# Side-chain preferences of a minibinder for a PepSY domain-containing protein

The target was a PepSY domain-containing protein from Gammaproteobacteria, possibly represented here by a single domain. Its binding site combined a hydrophobic N-terminal segment with a helix, strands and loops further along the chain.

Target sequence: MQLKILLLGFTLGLLSMTTMAGGNHDHGHSHSHTQVTQTEAQTKATEIVAALVKRKKLENSWSSIVASSIETKTFNGNPEWLVIFVNTKITNTDKQKLYVFLTLGGDYIAANFTGK

The starting design was a helical minibinder of 73 residues: QALALAALMEFQLMDPEEFQRRDDEILAMFREMLANPGGMSPRERELVRRMYQRYLDFREEMMEEIRRRQQQQ

A model of the two together, with the target as the first chain:
């Protein structure tokens, strides 16, 4: 059972993106929460798509797709960036639209083919 | 750096067969992280909780899809 190893890798990945100090991580929540701009959200979502292609979770054709729309949408009371990519080269029409969800601060939440 | 996060978020890209094979493992992973959050900051804990809720929403949709396919077969 590799659950602890997977969880450790998950935690380290999140820490690497947030640049944690080696001491009291509990102090990190006192800073201001700055929203990213629409352009920054698009850039972050594009990086996520590129990462998914590199991991072979998306077909290579996704690497050239530019976001077709960027909007804000509320999920469970939390506003989020919703960045939509459309790839007509995908034969399965149910998988032609990729939805990337970010916090307003630009942290990745989810990616799926349904928008939900 | 983005690669580590992408590995965690790819769970919603699964087709029904992969979902059925991996769902129990993914649920256990989220539940363990939320039950034992000691290594995560408050921001990271909230992010994991939002990811978990989104995974649960995905599960509902996937189970409906599986039911629909069984009715067509």
């Amino acid at each position: 059972m590799q659950l602890k190893i997977l969880l450790l890798g998950f935690t380290l990945g999140l820490l690497s993106m947030t640049t944690m100090a080696g001491g009291n991580h509990d102090h990190g929540h006192s800073h201001s929460h700055t929203q990213v701009t629409q352009t920054e959200a698009q850039t972050k979502a594009t990086e996520i798509v590129a990462a998914l292609v590199k991991r072979k979770k998306l077909e290579n054709s996704w690497s050239s797709i530019v976001a077709s729309s960027i909007e804000t949408k509320t999920f469970n009371g939390n506003p989020e960036w919703l960045v939509i990519f459309v790839n007509t080269k995908i034969t399965n029409t149910d998988k032609q639209k990729l939805y990337v969800f970010l916090t307003l601060g630009g942290d990745y939440i989810a990616a799926n083919f349904t928008g939900k | 750096q983005a690669l580590a996060l992408a590995a965690l978020m790819e769970f919603q890209l699964m087709d029904p067969e992969e979902f059925q094979r991996r769902d129990d493992e993914i649920l256990a992973m989220f539940r363990e992280m939320l039950a034992n959050p000691g290594g995560m900051s408050p921001r990271e804990r909230e992010l994991v909780r939002r990811m978990y809720q989104r995974y649960l929403d995905f599960r509902e949709e996937m189970m409906e899809e599986i039911r629909r396919r069984q009715q067509q077969q």

Every structure and binding effect described here was computed rather than measured. Each trial mutated the parent, meaning the best design up to that point, and was compared with it. Target residues are identified as such, and all others belong to the binder.

1. L8F, in helix 1, was predicted to bind more tightly and became the parent. Both leucine and phenylalanine packed against target F10. The partner was therefore unchanged, and the gain may have come from the broader surface that one aromatic ring offers another.

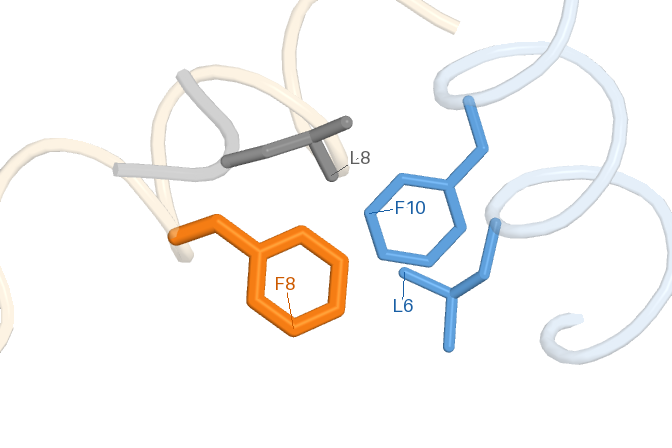
L8F beside target L6 and F10, with the old side chain in gray, the new one in orange and target residues in blue. The close-ups each come from a single predicted structure, whose polar contacts are dashed; the description keeps to bonds found in a majority of the models.

2. A2F with R54W had a strongly negative predicted effect, and the parent was kept. A2, in helix 1, had made no lasting contact. R54, in helix 3, had lain against target F75 and F101 and formed a salt bridge with target E80. The variant could not be placed reliably on the target. Losing the salt bridge was a plausible cause, but this trial could not separate the mutations.

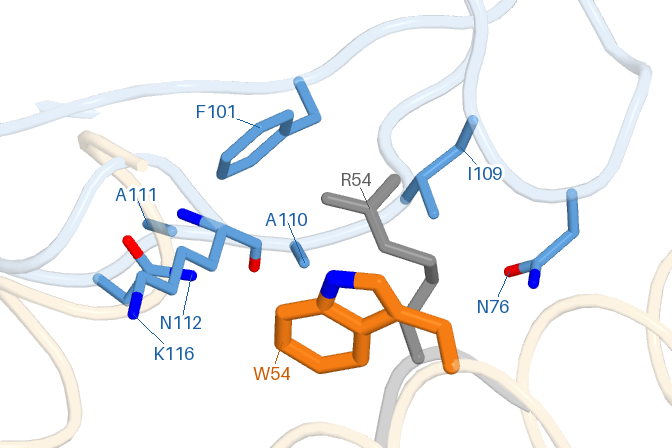
R54W, superimposed on the parent's pose, near target F101, I109, A110 and N112.

3. R22N, in helix 2, left the modelled interaction essentially unchanged and was not adopted. The arginine had no stable partner, and the asparagine only grazed target L3. Elsewhere, L5 gained contact with target M17, while A6 lost its packing on target R55 and E61 its packing on target K116. Position 22 appeared to be peripheral.

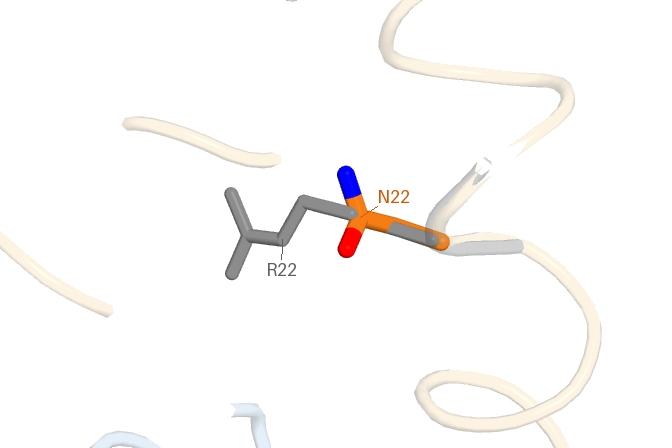
R22N, with the parent superimposed on the variant's pose and no target residue near enough to be drawn.

4. A6Y with E61R was superior by the score, and both mutations were carried forward. In helix 1, A6 had touched target R55, whereas tyrosine also reached target A51, plausibly covering more of that helix. In helix 3, R61 still packed against target K116 but gave up the glutamate's salt bridge to it. The binder shifted, losing the backbone hydrogen bond from M9 to target Y108 and the contact of V48 with target F10. Neither mutation could be credited alone.

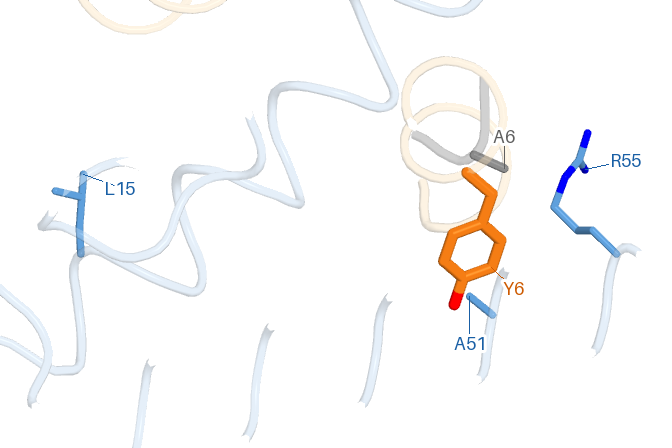
A6Y with target L15, A51 and R55.

5. With R54S, the modelled interaction became much weaker, and the parent stood. In this parent, R54 rested on target F75, I109 and A110 while pairing with target E80. The serine variant had no dependable pose. A short, neutral side chain could presumably supply neither the packing nor the charge.

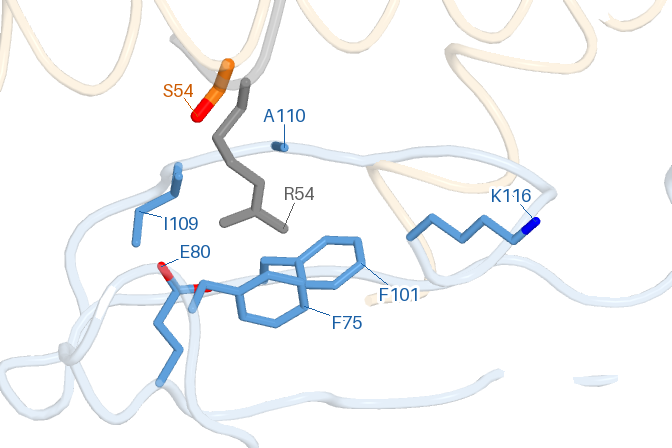
R54S, superimposed on the parent's pose, near target F75, E80, I109 and A110.

6. R54Y was predicted to bind far more weakly and was discarded. Again the model could not settle on a placement. Tyrosine might have seemed suited to the aromatic target F75, and it can donate a hydrogen bond, but it offers target E80 no positive charge. Size alone evidently did not replace arginine.

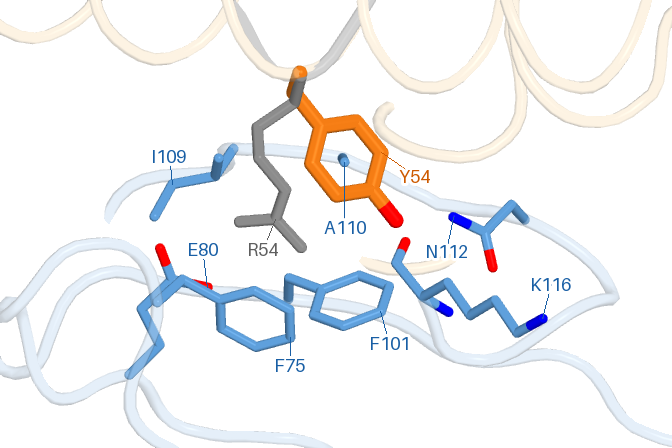
R54Y, superimposed on the parent's pose, near target F75, E80, F101 and I109.

7. E44W with R54I was far inferior by the score, so neither was kept. E44, in helix 3, had no persistent contact in the parent, and the variant's pose was too uncertain to reveal new ones. Isoleucine preserved hydrocarbon at position 54 but removed the partner of target E80. This fitted the earlier substitutions there, although W44 may also have contributed.

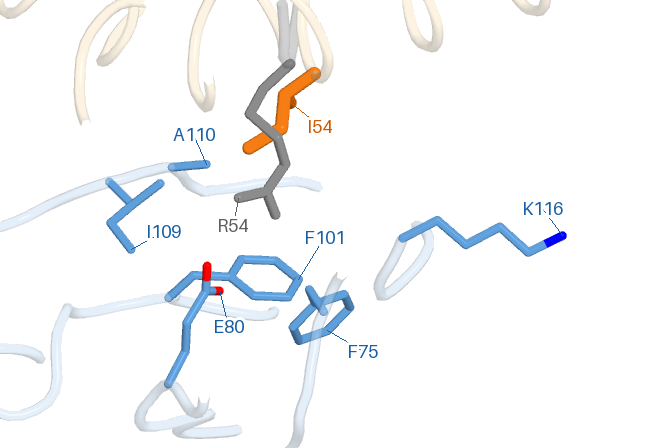
R54I with target F75, E80, I109 and A110.

8. For R54H the predicted effect was strongly negative, and the parent was retained. Histidine kept the packing on target F75, I109 and A110, added target F101, and hydrogen-bonded to target E80 in place of the salt bridge. As the binder shifted, the backbone hydrogen bond to target Y108 passed from F8 to M9. Since the packing survived, the result suggested that a shorter, largely neutral donor could not match the charge and reach of arginine.

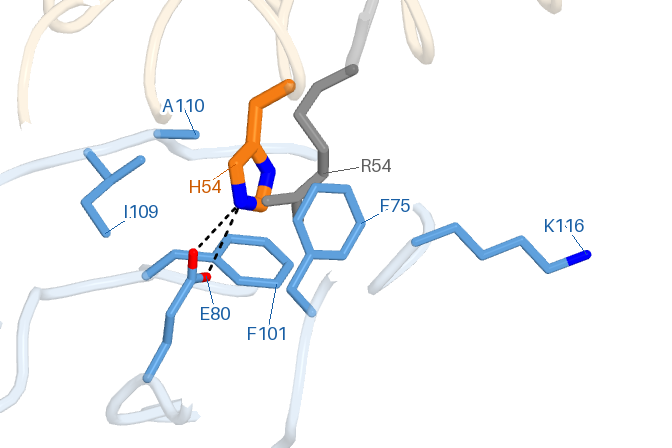
R54H with target F75, E80, F101, I109 and A110.

9. R54W on its own greatly weakened the modelled interaction and was rejected. The arginine's packing and its salt bridge with target E80 gave way to a complex with no trustworthy pose. The bulky, uncharged indole was thus damaging without A2F, and could have accounted for the outcome of trial 2.

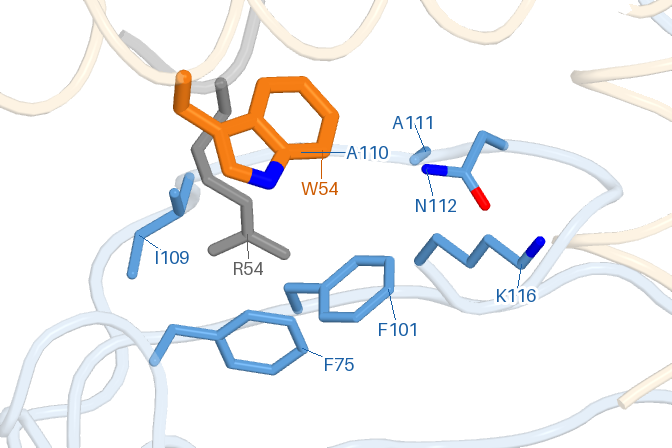
R54W, superimposed on the parent's pose, near target F75, F101, I109 and A110.

10. L3Y, in helix 1, had a neutral predicted effect and was not taken up. Leucine had only brushed target L6 and R55, whereas tyrosine packed against target I5. The new contact brought no evident benefit, perhaps because it lay at the margin of the interface.

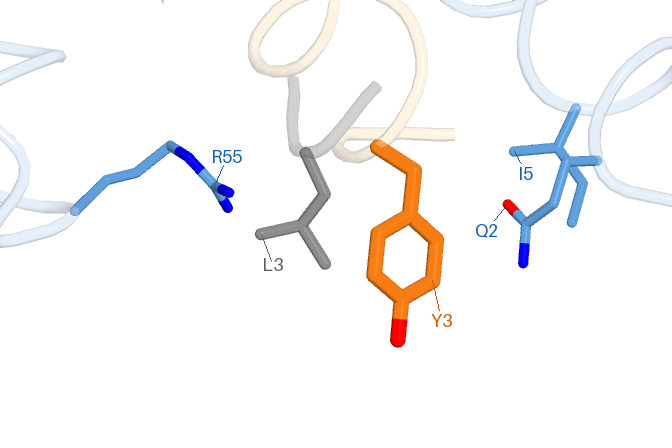
L3Y with target Q2, I5 and R55.

11. E10H with R61E was predicted to bind much more weakly, leaving the parent in place. E10, in helix 1, had formed salt bridges with target R55 and K57, but histidine made only glancing contact with target L52 and R55. The restored E61 hardly reached target T114 and did not take over the arginine's packing on target K116. The pose moved, F8 lost its backbone hydrogen bond to target Y108, and R54 left target I109. Removing an acid from a basic patch was a likely cause, though it was not tested alone.

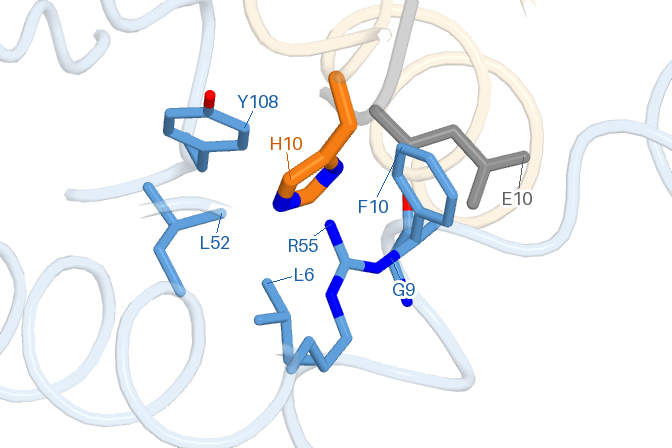
E10H, with the parent superimposed on the variant's pose, near target L52, R55 and Y108.

12. L3E with M40R strengthened the modelled interaction, and the variant became the parent. E3 made only marginal contact with target R55, much as leucine had, although its charge suited that neighbour. M40, in the loop before helix 3, had lacked a regular partner, whereas R40 packed against target F10, an aromatic ring of the kind that arginine can lie along. V48 also regained target F10, while E10 lost its salt bridge with target K57 and M51 lost contact with target Y108. Fuller coverage of target F10 may explain the gain, but the mutations were not separated.

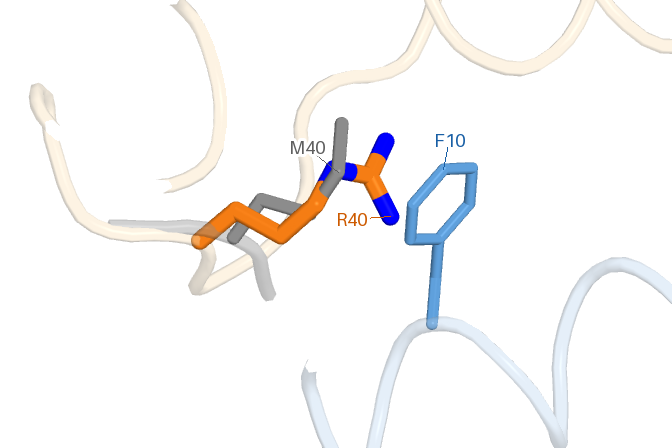
M40R beside target F10, with the parent superimposed on the variant's pose.

13. M29Q, in helix 2, was far inferior by the score and was dropped. Glutamine kept the methionine's contact with target L6 and added target L3, but the binder shifted and F8 came away from target F10. A polar amide probably suited these leucines poorly, however many of them it touched.

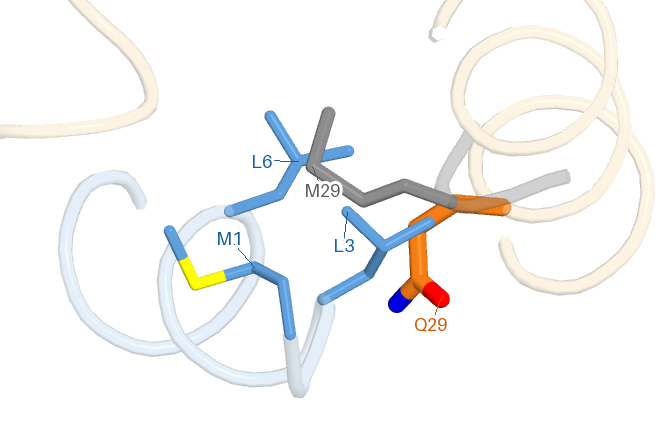
M29Q with target M1, L3 and L6.

14. R43A, in helix 3, was predicted to bind about as tightly as the parent, which was kept. Alanine gave up the salt bridge with target D107 and found no other partner. In the shifted pose, M51 gained target Y108 and V48 lost target F10. Unlike the pairing of R54 with target E80, this salt bridge seemed dispensable, or else the rearrangement compensated for it.

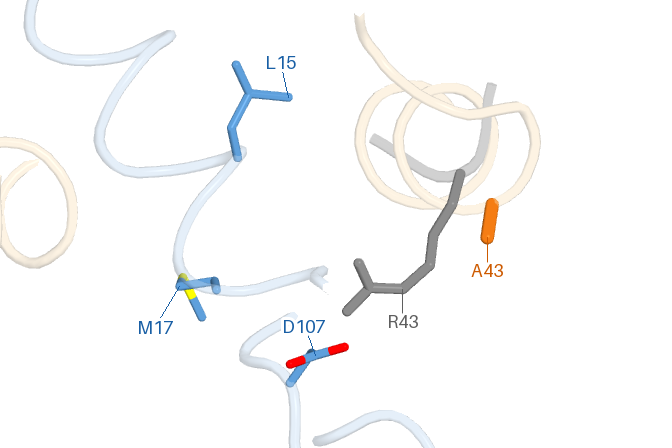
R43A with target L15, M17 and D107.

15. Y6R with Q53L had a large negative predicted effect and was not retained. Y6 had packed against target A51 and R55, whereas arginine lost the former and brought a positive charge close to the latter. Position 53, in helix 3, only skimmed target N76 as either residue. The pose changed, with M33 and V48 leaving target F10 and M51 gaining target Y108. Repulsion at position 6 was the more apparent explanation, though Q53L could not be excluded.

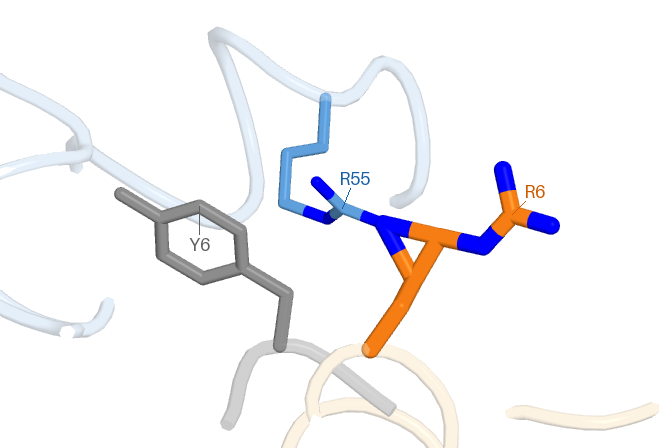
Y6R beside target R55, with the parent superimposed on the variant's pose.

16. With L47M and R61V, both in helix 3, the modelled interaction was much weaker, and the parent remained. Methionine packed against target D107 as leucine had. Valine, however, lost both the arginine's packing on target K116 and its hydrogen bond to that residue's backbone. New contacts of M51 with target Y108 and of R54 with target A110 did not compensate. The short, nonpolar valine was the likelier cause, but it was not isolated.

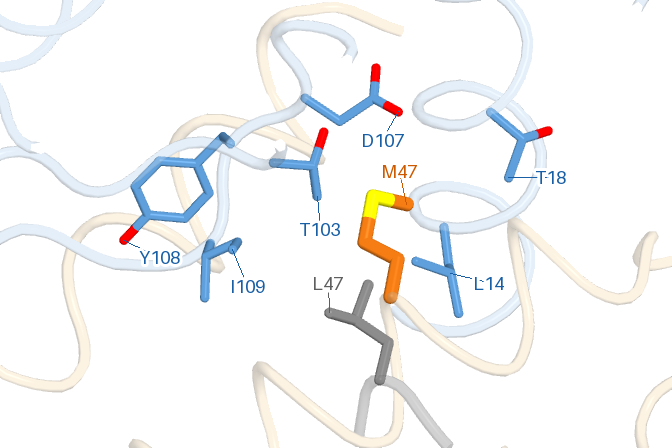
L47M with target L14, D107, Y108 and I109.

The best design overall came from trial 12 and carried L3E, A6Y, L8F, M40R and E61R. It had a confidently modelled interface and was predicted to bind far more tightly than the starting design.

Final sequence: QAEALYAFMEFQLMDPEEFQRRDDEILAMFREMLANPGGRSPRERELVRRMYQRYLDFRERMMEEIRRRQQQQ

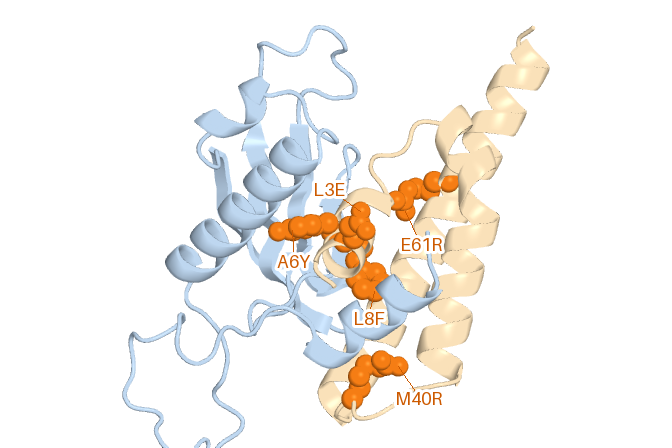
The final complex, with the target in pale blue, the binder in pale orange and side chains that differ from the start as orange spheres.

Above all, the predictions favored arginine at binder position 54, paired with target E80 and lying against target F75, F101 and I109. Every replacement tried there, whether small, aliphatic or aromatic, came with a large predicted loss. The target's N-terminal helix favored hydrophobic cover from F8 and M29, with M33, V48 and the side chain of R40 also gathered around target F10. M9 and L13 packed against target L52 and its neighbours, although they were never varied.

On the less direct evidence of paired mutations, the predictions also favored an aromatic residue at position 6 against target A51 and R55, an acid at position 10 facing target R55, and a long hydrogen-bond donor at position 61 for the backbone of target K116. Positions 3, 22 and 43 tolerated the changes tried. The features to avoid were an uncharged residue at position 54, a polar one at position 29 and, more tentatively, positive charge beside target R55 or a short side chain at position 61.